Researcher: The target is a Bola-like protein: MSSAPALGPVEQAIRQRLEESLHPTSLDITNDSSKHRHHAPMKAIGGGDGETHFTVNVVSERFEGMRVIQRHRLVNDALKPLFDAGLHALAIRAKSPKEVGGA

The starting nanobody, numbered sequentially, is: QVQLQESGGGLVQPGGSLRLSCSASGSNFSDFLMGWYRQALGKQRELVANINSAGSTLYIDSVKGRFTISRDNAKNMVYLQMNSLKPEDTAVYFCNAQRRVANSRTGVEKYWGQGTQVTVSS

Here is the predicted structure of the unmutated complex.
């Protein structure tokens, strides 16, 4: 009977900031935090799933003509305040629409 | 379906305090991630703080230590206590409720209030 995982404060903030910064044509945010908990399960079991590790797949026209390092910089700058709020690691997949076969 | 109504805005001097309130009507308030956003004239709306049903919070850096978000699940209320206010805090403040759409990995339903003006000026 499990519903979808509850939307957490960090995930919502990631989505909001990236939508406003990059106006993405596609944005997929995955909370990977459970994959990175090694032998410290007490907090996650009792207080929620944690929001420390995310993978972001973002497609935006803003990336057109940019090298990968510049794209990652844009994403990291948009999310910089969230690293002070518990975000520890971010895996970024940043592409322009042309690179994913957009019509 | 959720309806949100903000109150508590006003004019205040720098260094002053205000407390914003948000009343939510509708069932299942505890399902929602609640938040306060603000929009200054000519700028994009930005997150200020959010809080889940268990009380976990997030604040943007510019308000940490000055603002406190809280919620009362029994009364369907969310609050923003704003202390040490600065002219830069001047904006329309909006209450927001969000939750993941049932049976969807990525879908989110969002509800917004109409906003309450906060003006910090000497």
């Amino acid at each position: 009977m499990s519903s979808a995982p509850a939307l957490g404060p960090v995930e919502q903030a990631i989505r909001q900031r990236l939508e406003e910064s990059l106006h993405p044509t596609s944005l997929d945010i995955t909370n990977d935090s459970s994959k990175h908990r090694h032998h410290a399960p007490m907090k996650a079991i009792g207080g929620g799933d944690g929001e420390t590790h995310f993978t972001v797949n973002v497609v935006s026209e803003r990336f057109e003509g940019m090298r990968v390092i510049q794209r990652h910089r844009l994403v990291n700058d948009a999310l910089k305040p969230l690293f002070d709020a518990g975000l520890h690691a971010l895996a970024i997949r940043a592409k322009s629409p042309k690179e994913v076969g957009g019509a | 379906q959720v309806q949100l109504q903000e109150s508590g805005g006003g004019l205040v001097q720098p260094g002053g305090s205000l407390r914003l309130s948000c009343s939510a009507s509708g069932s299942n308030f505890s399902d929602f991630l609640m938040g306060w956003y603000r929009q200054a004239l000519g700028k994009q709306r930005e997150l200020v703080a959010n809080i889940n049903s268990a009380g976990s919070t997030l604040y943007i850096d510019s308000v940490k230590g000055r603002f406190t978000i809280s919620r009362d699940n029994a009364k369907n209320m969310v609050y923003l206590q704003m202390n040490s206010l600065k002219p830069e805090d001047t904006a329309v403040y909006f209450c927001n409720a969000q939750r993941r759409v049932a049976n969807s990995r990525t879908g989110v339903e969002k509800y917004w209030g109409q906003g309450t003006q906060v003006t910090v000026s000497s």

Modeller: All structures and binding changes here are computed predictions, not laboratory measurements.

Researcher: What does R105K/T106S do in the nanobody's CDR3?

Modeller: It is predicted to be neutral, so the parent stays. Both positions only graze the target before and after, 105 near target T30 and 106 near target R15 and D28. These conservative swaps probably have little to disturb.

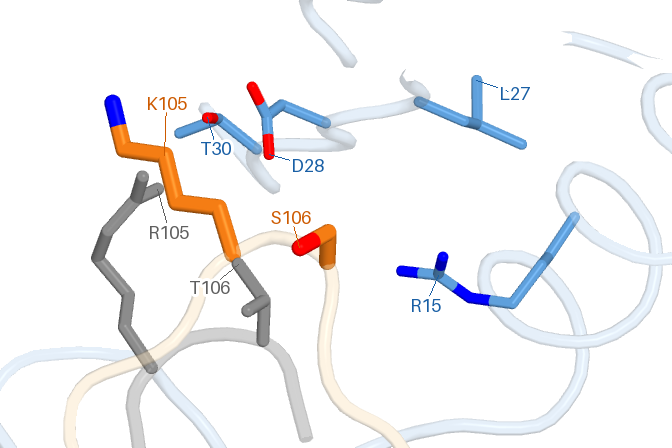
R105K/T106S beside target R15, L27, D28 and T30, with old side chains gray, new ones orange and target residues blue. Dashes in these pictures mark polar contacts in a single prediction; the discussion ignores those that don't recur across predictions.

Researcher: And L33V/L58V/R105V, one mutation in each CDR?

Modeller: That ranks about level and is set aside. In CDR1, V33 keeps leucine's packing against target L7, G8 and P9 but loses Q12. In CDR2, V58 holds target P9 and V10 but loses A13 and A85. V105 remains peripheral. Smaller hydrophobic residues seem sufficient around target P9.

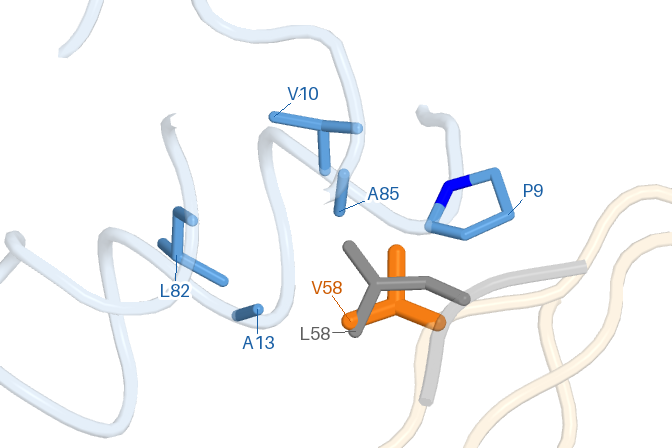
L58V with target P9, V10, A13, L82 and A85.

Researcher: What about R100P in CDR3?

Modeller: This mutant is expected to be a far weaker binder. R100 hydrogen-bonds to the target's P5 backbone and forms a salt bridge with its E11. Proline can do neither and may also distort the loop. The mutant cannot be placed reliably on the target.

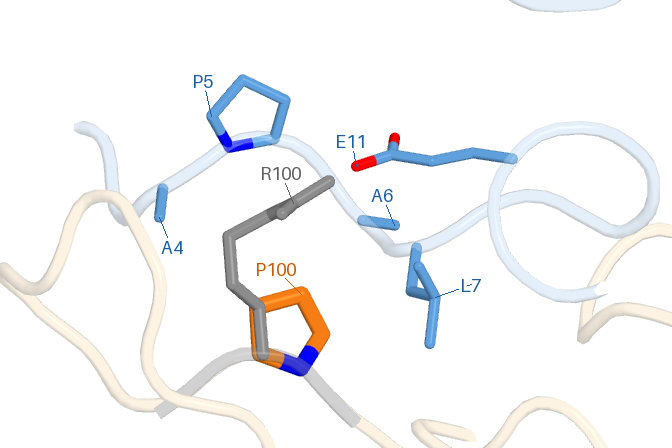
R100P laid onto the parent's pose, with target A4, P5, A6, L7 and E11.

Researcher: How does S104D/V108T fare, further along that loop?

Modeller: Its rank is essentially unchanged, and it is not kept. Position 104 loses a faint contact with target A4, while T108, shaped much like valine, still rests on target L7. Elsewhere, contacts with target Q12, Q16 and E19 disappear at no evident net cost.

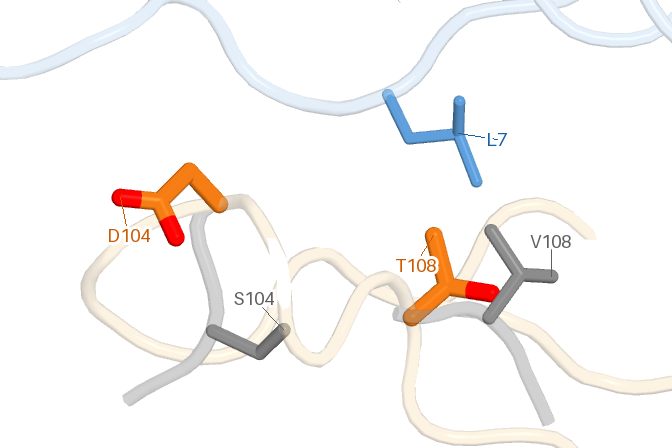
S104D/V108T with target L7.

Researcher: And L58V alone?

Modeller: It is predicted to be neutral, so leucine stays. The shorter side chain again keeps target P9 and V10 and gives up A13 and A85, which appear dispensable for this position. Binder R100 gains packing against target L7, and binder N50 loses its hydrogen bond to target Q12.

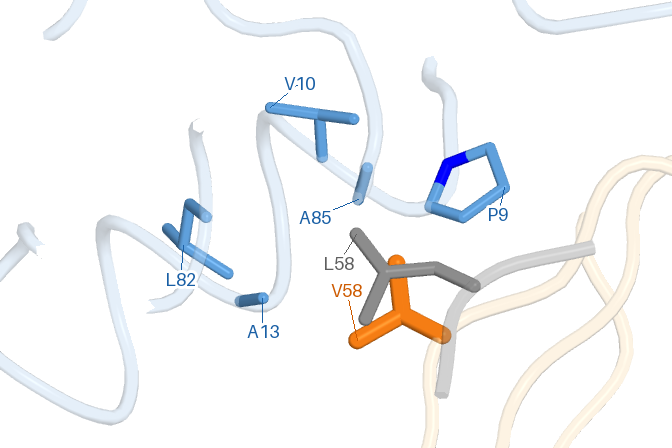
L58V beside target P9, V10, A13, L82 and A85.

Researcher: What happens with N50L/S56D/R105L, across CDR2 and CDR3?

Modeller: It ranks alongside the parent, which is retained. N50 hydrogen-bonds to target Q12 and the P9 backbone, whereas leucine only packs against those residues. D56 stays at the fringe, and L105 settles against target A4. New packing may offset the lost polar contacts, which include binder K110's salt bridge to target E19.

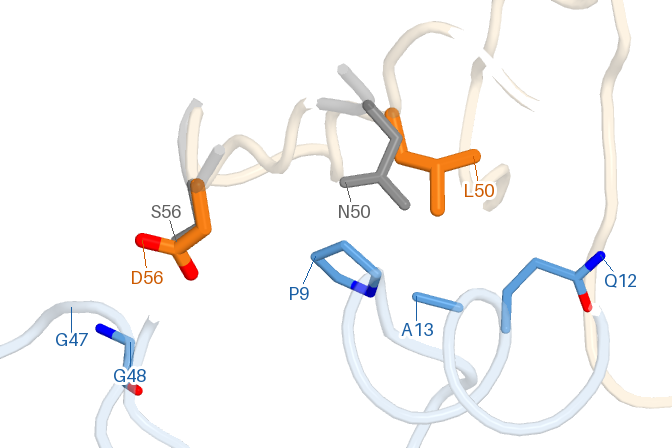
N50L/S56D with target P9, Q12, A13, G47 and G48.

Researcher: What about N103G in CDR3?

Modeller: It ranks higher and becomes the parent. Neither residue makes a lasting contact with the target, so the contacts do not explain the gain. Glycine may let the loop turn more comfortably.

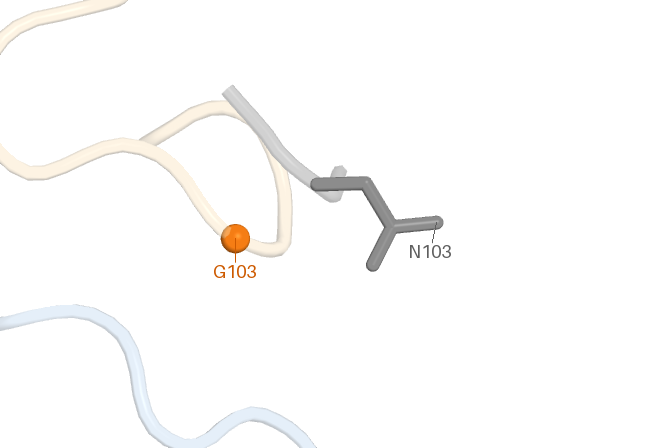
N103G, with no target residue near enough to draw.

Researcher: And L33D/N96K/T106G?

Modeller: That is predicted to be strongly deleterious, with no dependable pose. Aspartate puts a charge where L33 covers target L7, G8 and P9. Lysine replaces CDR3's N96, which hydrogen-bonds to target Q12, and glycine removes a side chain that skims the target's strand. Burying charge is a plausible cause, but no mutation is isolated.

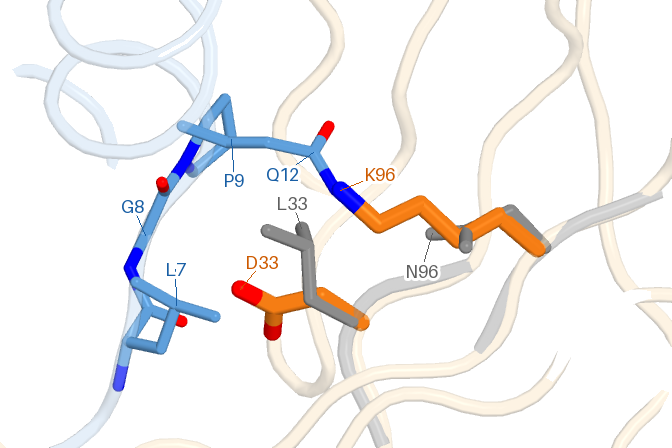
L33D/N96K laid onto the parent's pose, with target L7, G8, P9 and Q12.

Researcher: How about K110H, near the end of CDR3?

Modeller: A weaker binder is expected. Lysine lies at the edge of target R15 and E19, while the shorter, mostly uncharged histidine finds no steady partner. Framework Y37 also stops packing against target Q16, although binder Q98 gains target L7.

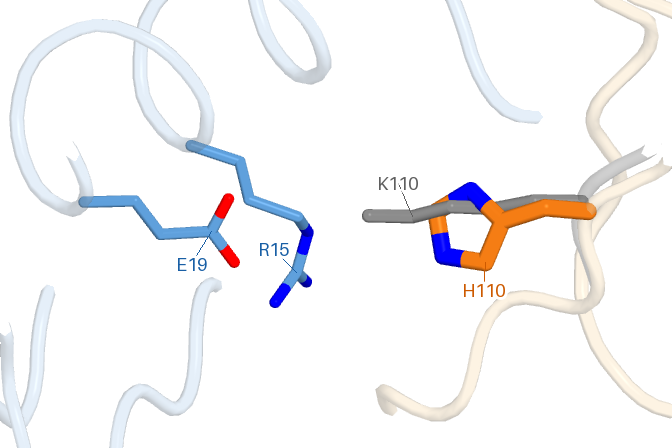
K110H with target R15 and E19.

Researcher: And the pair L58V/K110H?

Modeller: It ranks lower. V58 retains most of leucine's packing, but H110 again lacks a partner, and hydrogen bonds are lost from binder N50 and N96 to target Q12 and from the binder's R45 backbone to target Q16. Given the single mutants, histidine is the likelier cause.

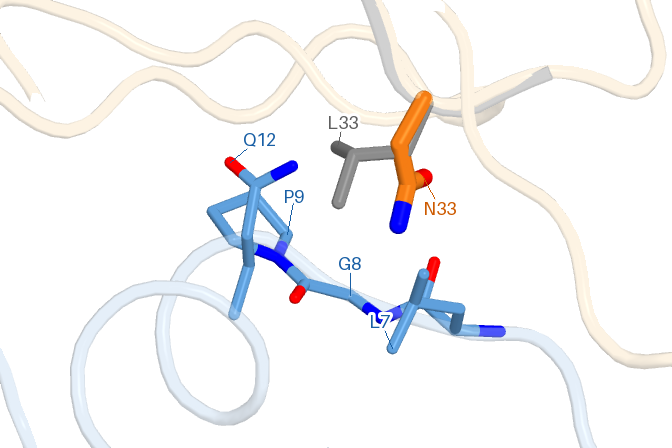
L33N laid onto the parent's pose, with target L7, G8, P9 and Q12.

Researcher: And L33N/R100V/V108W, which comes between those two K110H mutants and shares their parent?

Modeller: It ranks far lower, and no reliable complex emerges. N33 makes a hydrophobic contact polar, V100 cannot make arginine's bonds to target P5 and E11, and W108 puts a large ring where valine meets target L7. Any of these could contribute. Neither this mutant nor L58V/K110H is carried forward.

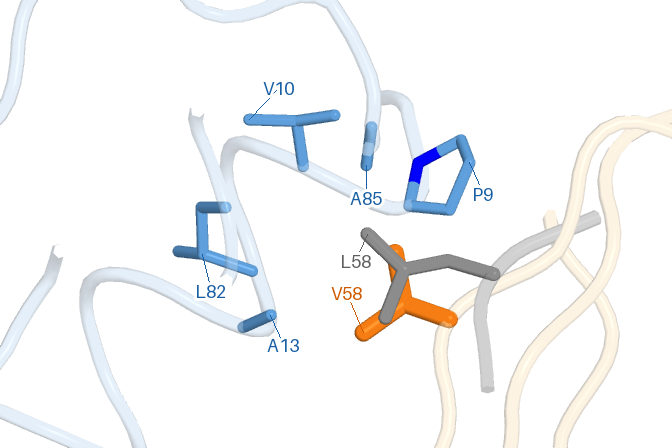
L58V from the L58V/K110H pair, with target P9, V10, A13, L82 and A85.

Researcher: What does L58V/Q98G/A102K do?

Modeller: It is predicted to be beneficial, and all three mutations join N103G in the parent. V58 keeps target P9 and V10, and position 102 still has no steady contact. G98 gives up glutamine's hydrogen bond to target Q12, as binder N50 and N96 lose theirs. Meanwhile, binder T106 gains a hydrogen bond to target D28, and V108 packs against target R15. CDR3 may be reseating, though no single mutation can take the credit.

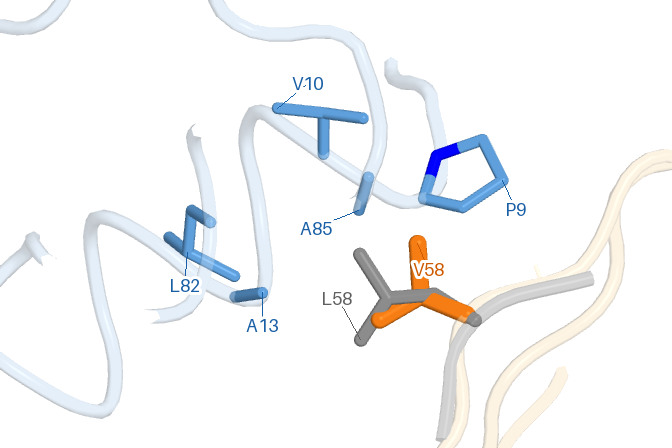
L58V near target P9, V10, A13, L82 and A85.

Researcher: And S56M/K110H on that parent?

Modeller: This is expected to be a stronger binder, and both mutations are kept. M56, like serine, only brushes target P9. Position 110 trades a salt bridge with target E19 for a hydrogen bond to target Q12. Perhaps Q98G leaves Q12 available to a histidine that previously had no partner, but methionine's share cannot be separated.

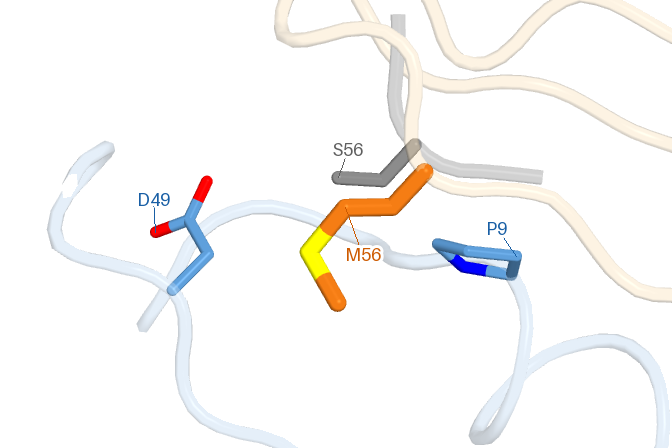
S56M with target P9 and D49.

Researcher: What about N50H in CDR2?

Modeller: It ranks far below the parent. Histidine packs against target P9 and Q12 but loses asparagine's hydrogen bond to the P9 backbone. Leucine also lacks that bond and is tolerated in an earlier combination, so the ring's fit or the changed parent may matter more.

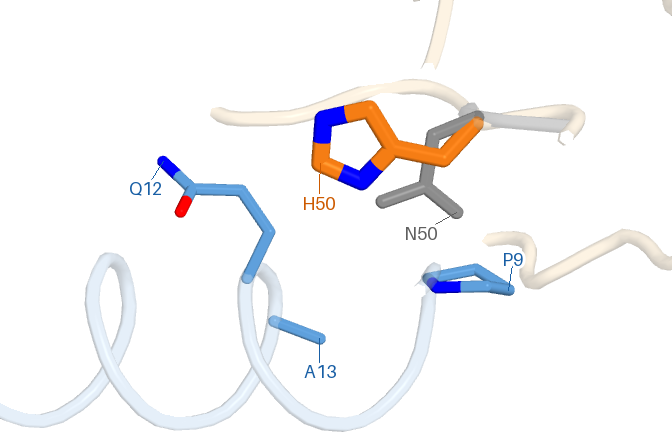
N50H with target P9, Q12 and A13.

Researcher: How does L33F/R105Q/T106V fare?

Modeller: A much weaker binder is expected, in a different pose. F33 still covers target L7, G8 and P9 but loses Q12, and Q105 loses a faint contact with target A4. V106 lacks threonine's hydroxyl, and both the hydrogen bond to target D28 and the packing along D28 to T30 vanish. Bulk at 33 or the missing hydroxyl could be responsible.

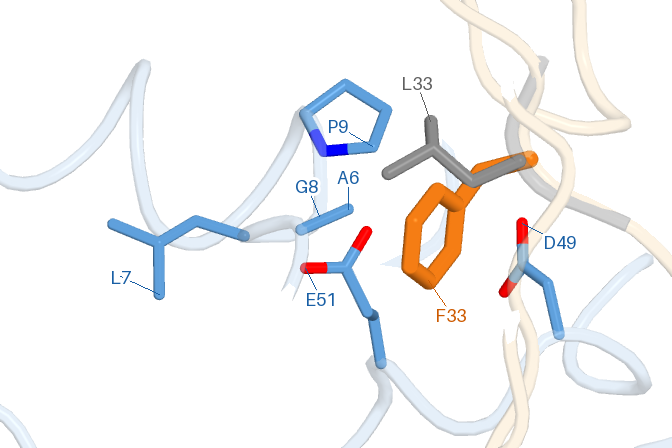
L33F with target A6, L7, G8, P9, D49 and E51, the parent laid onto the mutant's pose.

Researcher: And G98H/R99G/R105H, all in CDR3?

Modeller: It is predicted to be highly deleterious. The original residues only graze target L7 or A4, their replacements make no stable contact, and the pose changes. Such small losses hardly explain the drop, so an altered loop shape seems likelier.

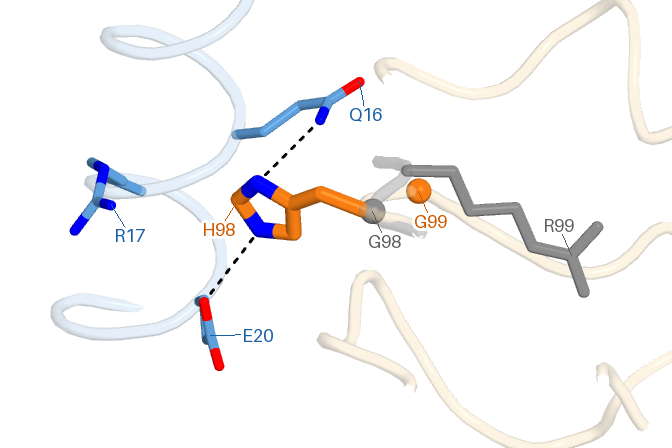
G98H/R99G with target Q16, R17 and E20, the parent laid onto the mutant's pose.

Researcher: What does N52F/V58W/T106R do?

Modeller: It ranks much lower, with no trustworthy placement. In the parent, N52 rests on target P9, V58 on target P9 and V10, and T106 on the target's strand. All three replacements are much larger, which suggests crowding without showing where.

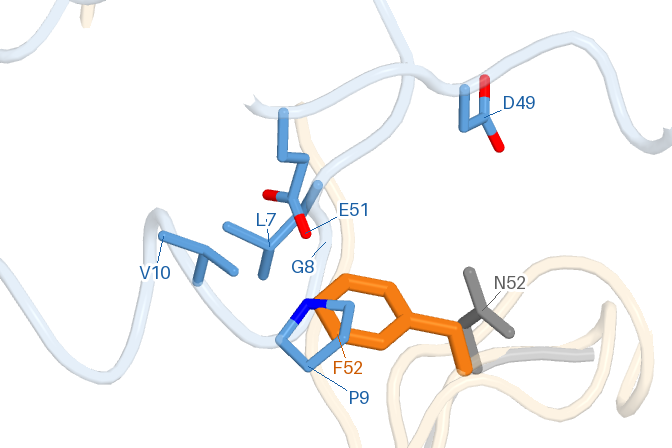
N52F laid onto the parent's pose, with target L7, G8, P9, V10, D49 and E51.

Researcher: Which design ranks highest overall?

Modeller: The one carrying S56M/L58V/Q98G/A102K/N103G/K110H, which has a confidently modelled interface and is expected to be a far stronger binder than the start: QVQLQESGGGLVQPGGSLRLSCSASGSNFSDFLMGWYRQALGKQRELVANINSAGMTVYIDSVKGRFTISRDNAKNMVYLQMNSLKPEDTAVYFCNAGRRVKGSRTGVEHYWGQGTQVTVSS

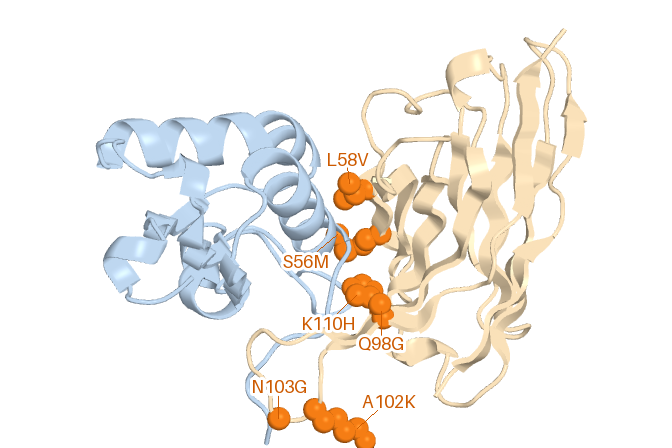
The final complex, with the target pale blue, the binder pale orange and side chains that differ from the start as orange spheres.

Researcher: What does this target want from a binder?

Modeller: The predictions favor compact side chains around target L7 to V10, where the helix begins: leucine or valine at binder positions 33 and 58, with N50 and N52 against target P9. Framework Y37 and L47 cover target Q12, A13 and Q16 along that helix.

In CDR3, they favor arginine at 100 for target P5 and E11, threonine at 106 for the target's D28 to T30 strand, and a small branched residue at 108 for target L7. Glycine is favored at 103, and histidine at 110 reaches target Q12 only in the background containing G98 and M56.

They disfavor proline at 100 and histidine at 50. Less certainly, since the evidence comes from combined mutations, they argue against polar residues at 33 and bulky replacements at 33, 52, 58, 98, 106 and 108.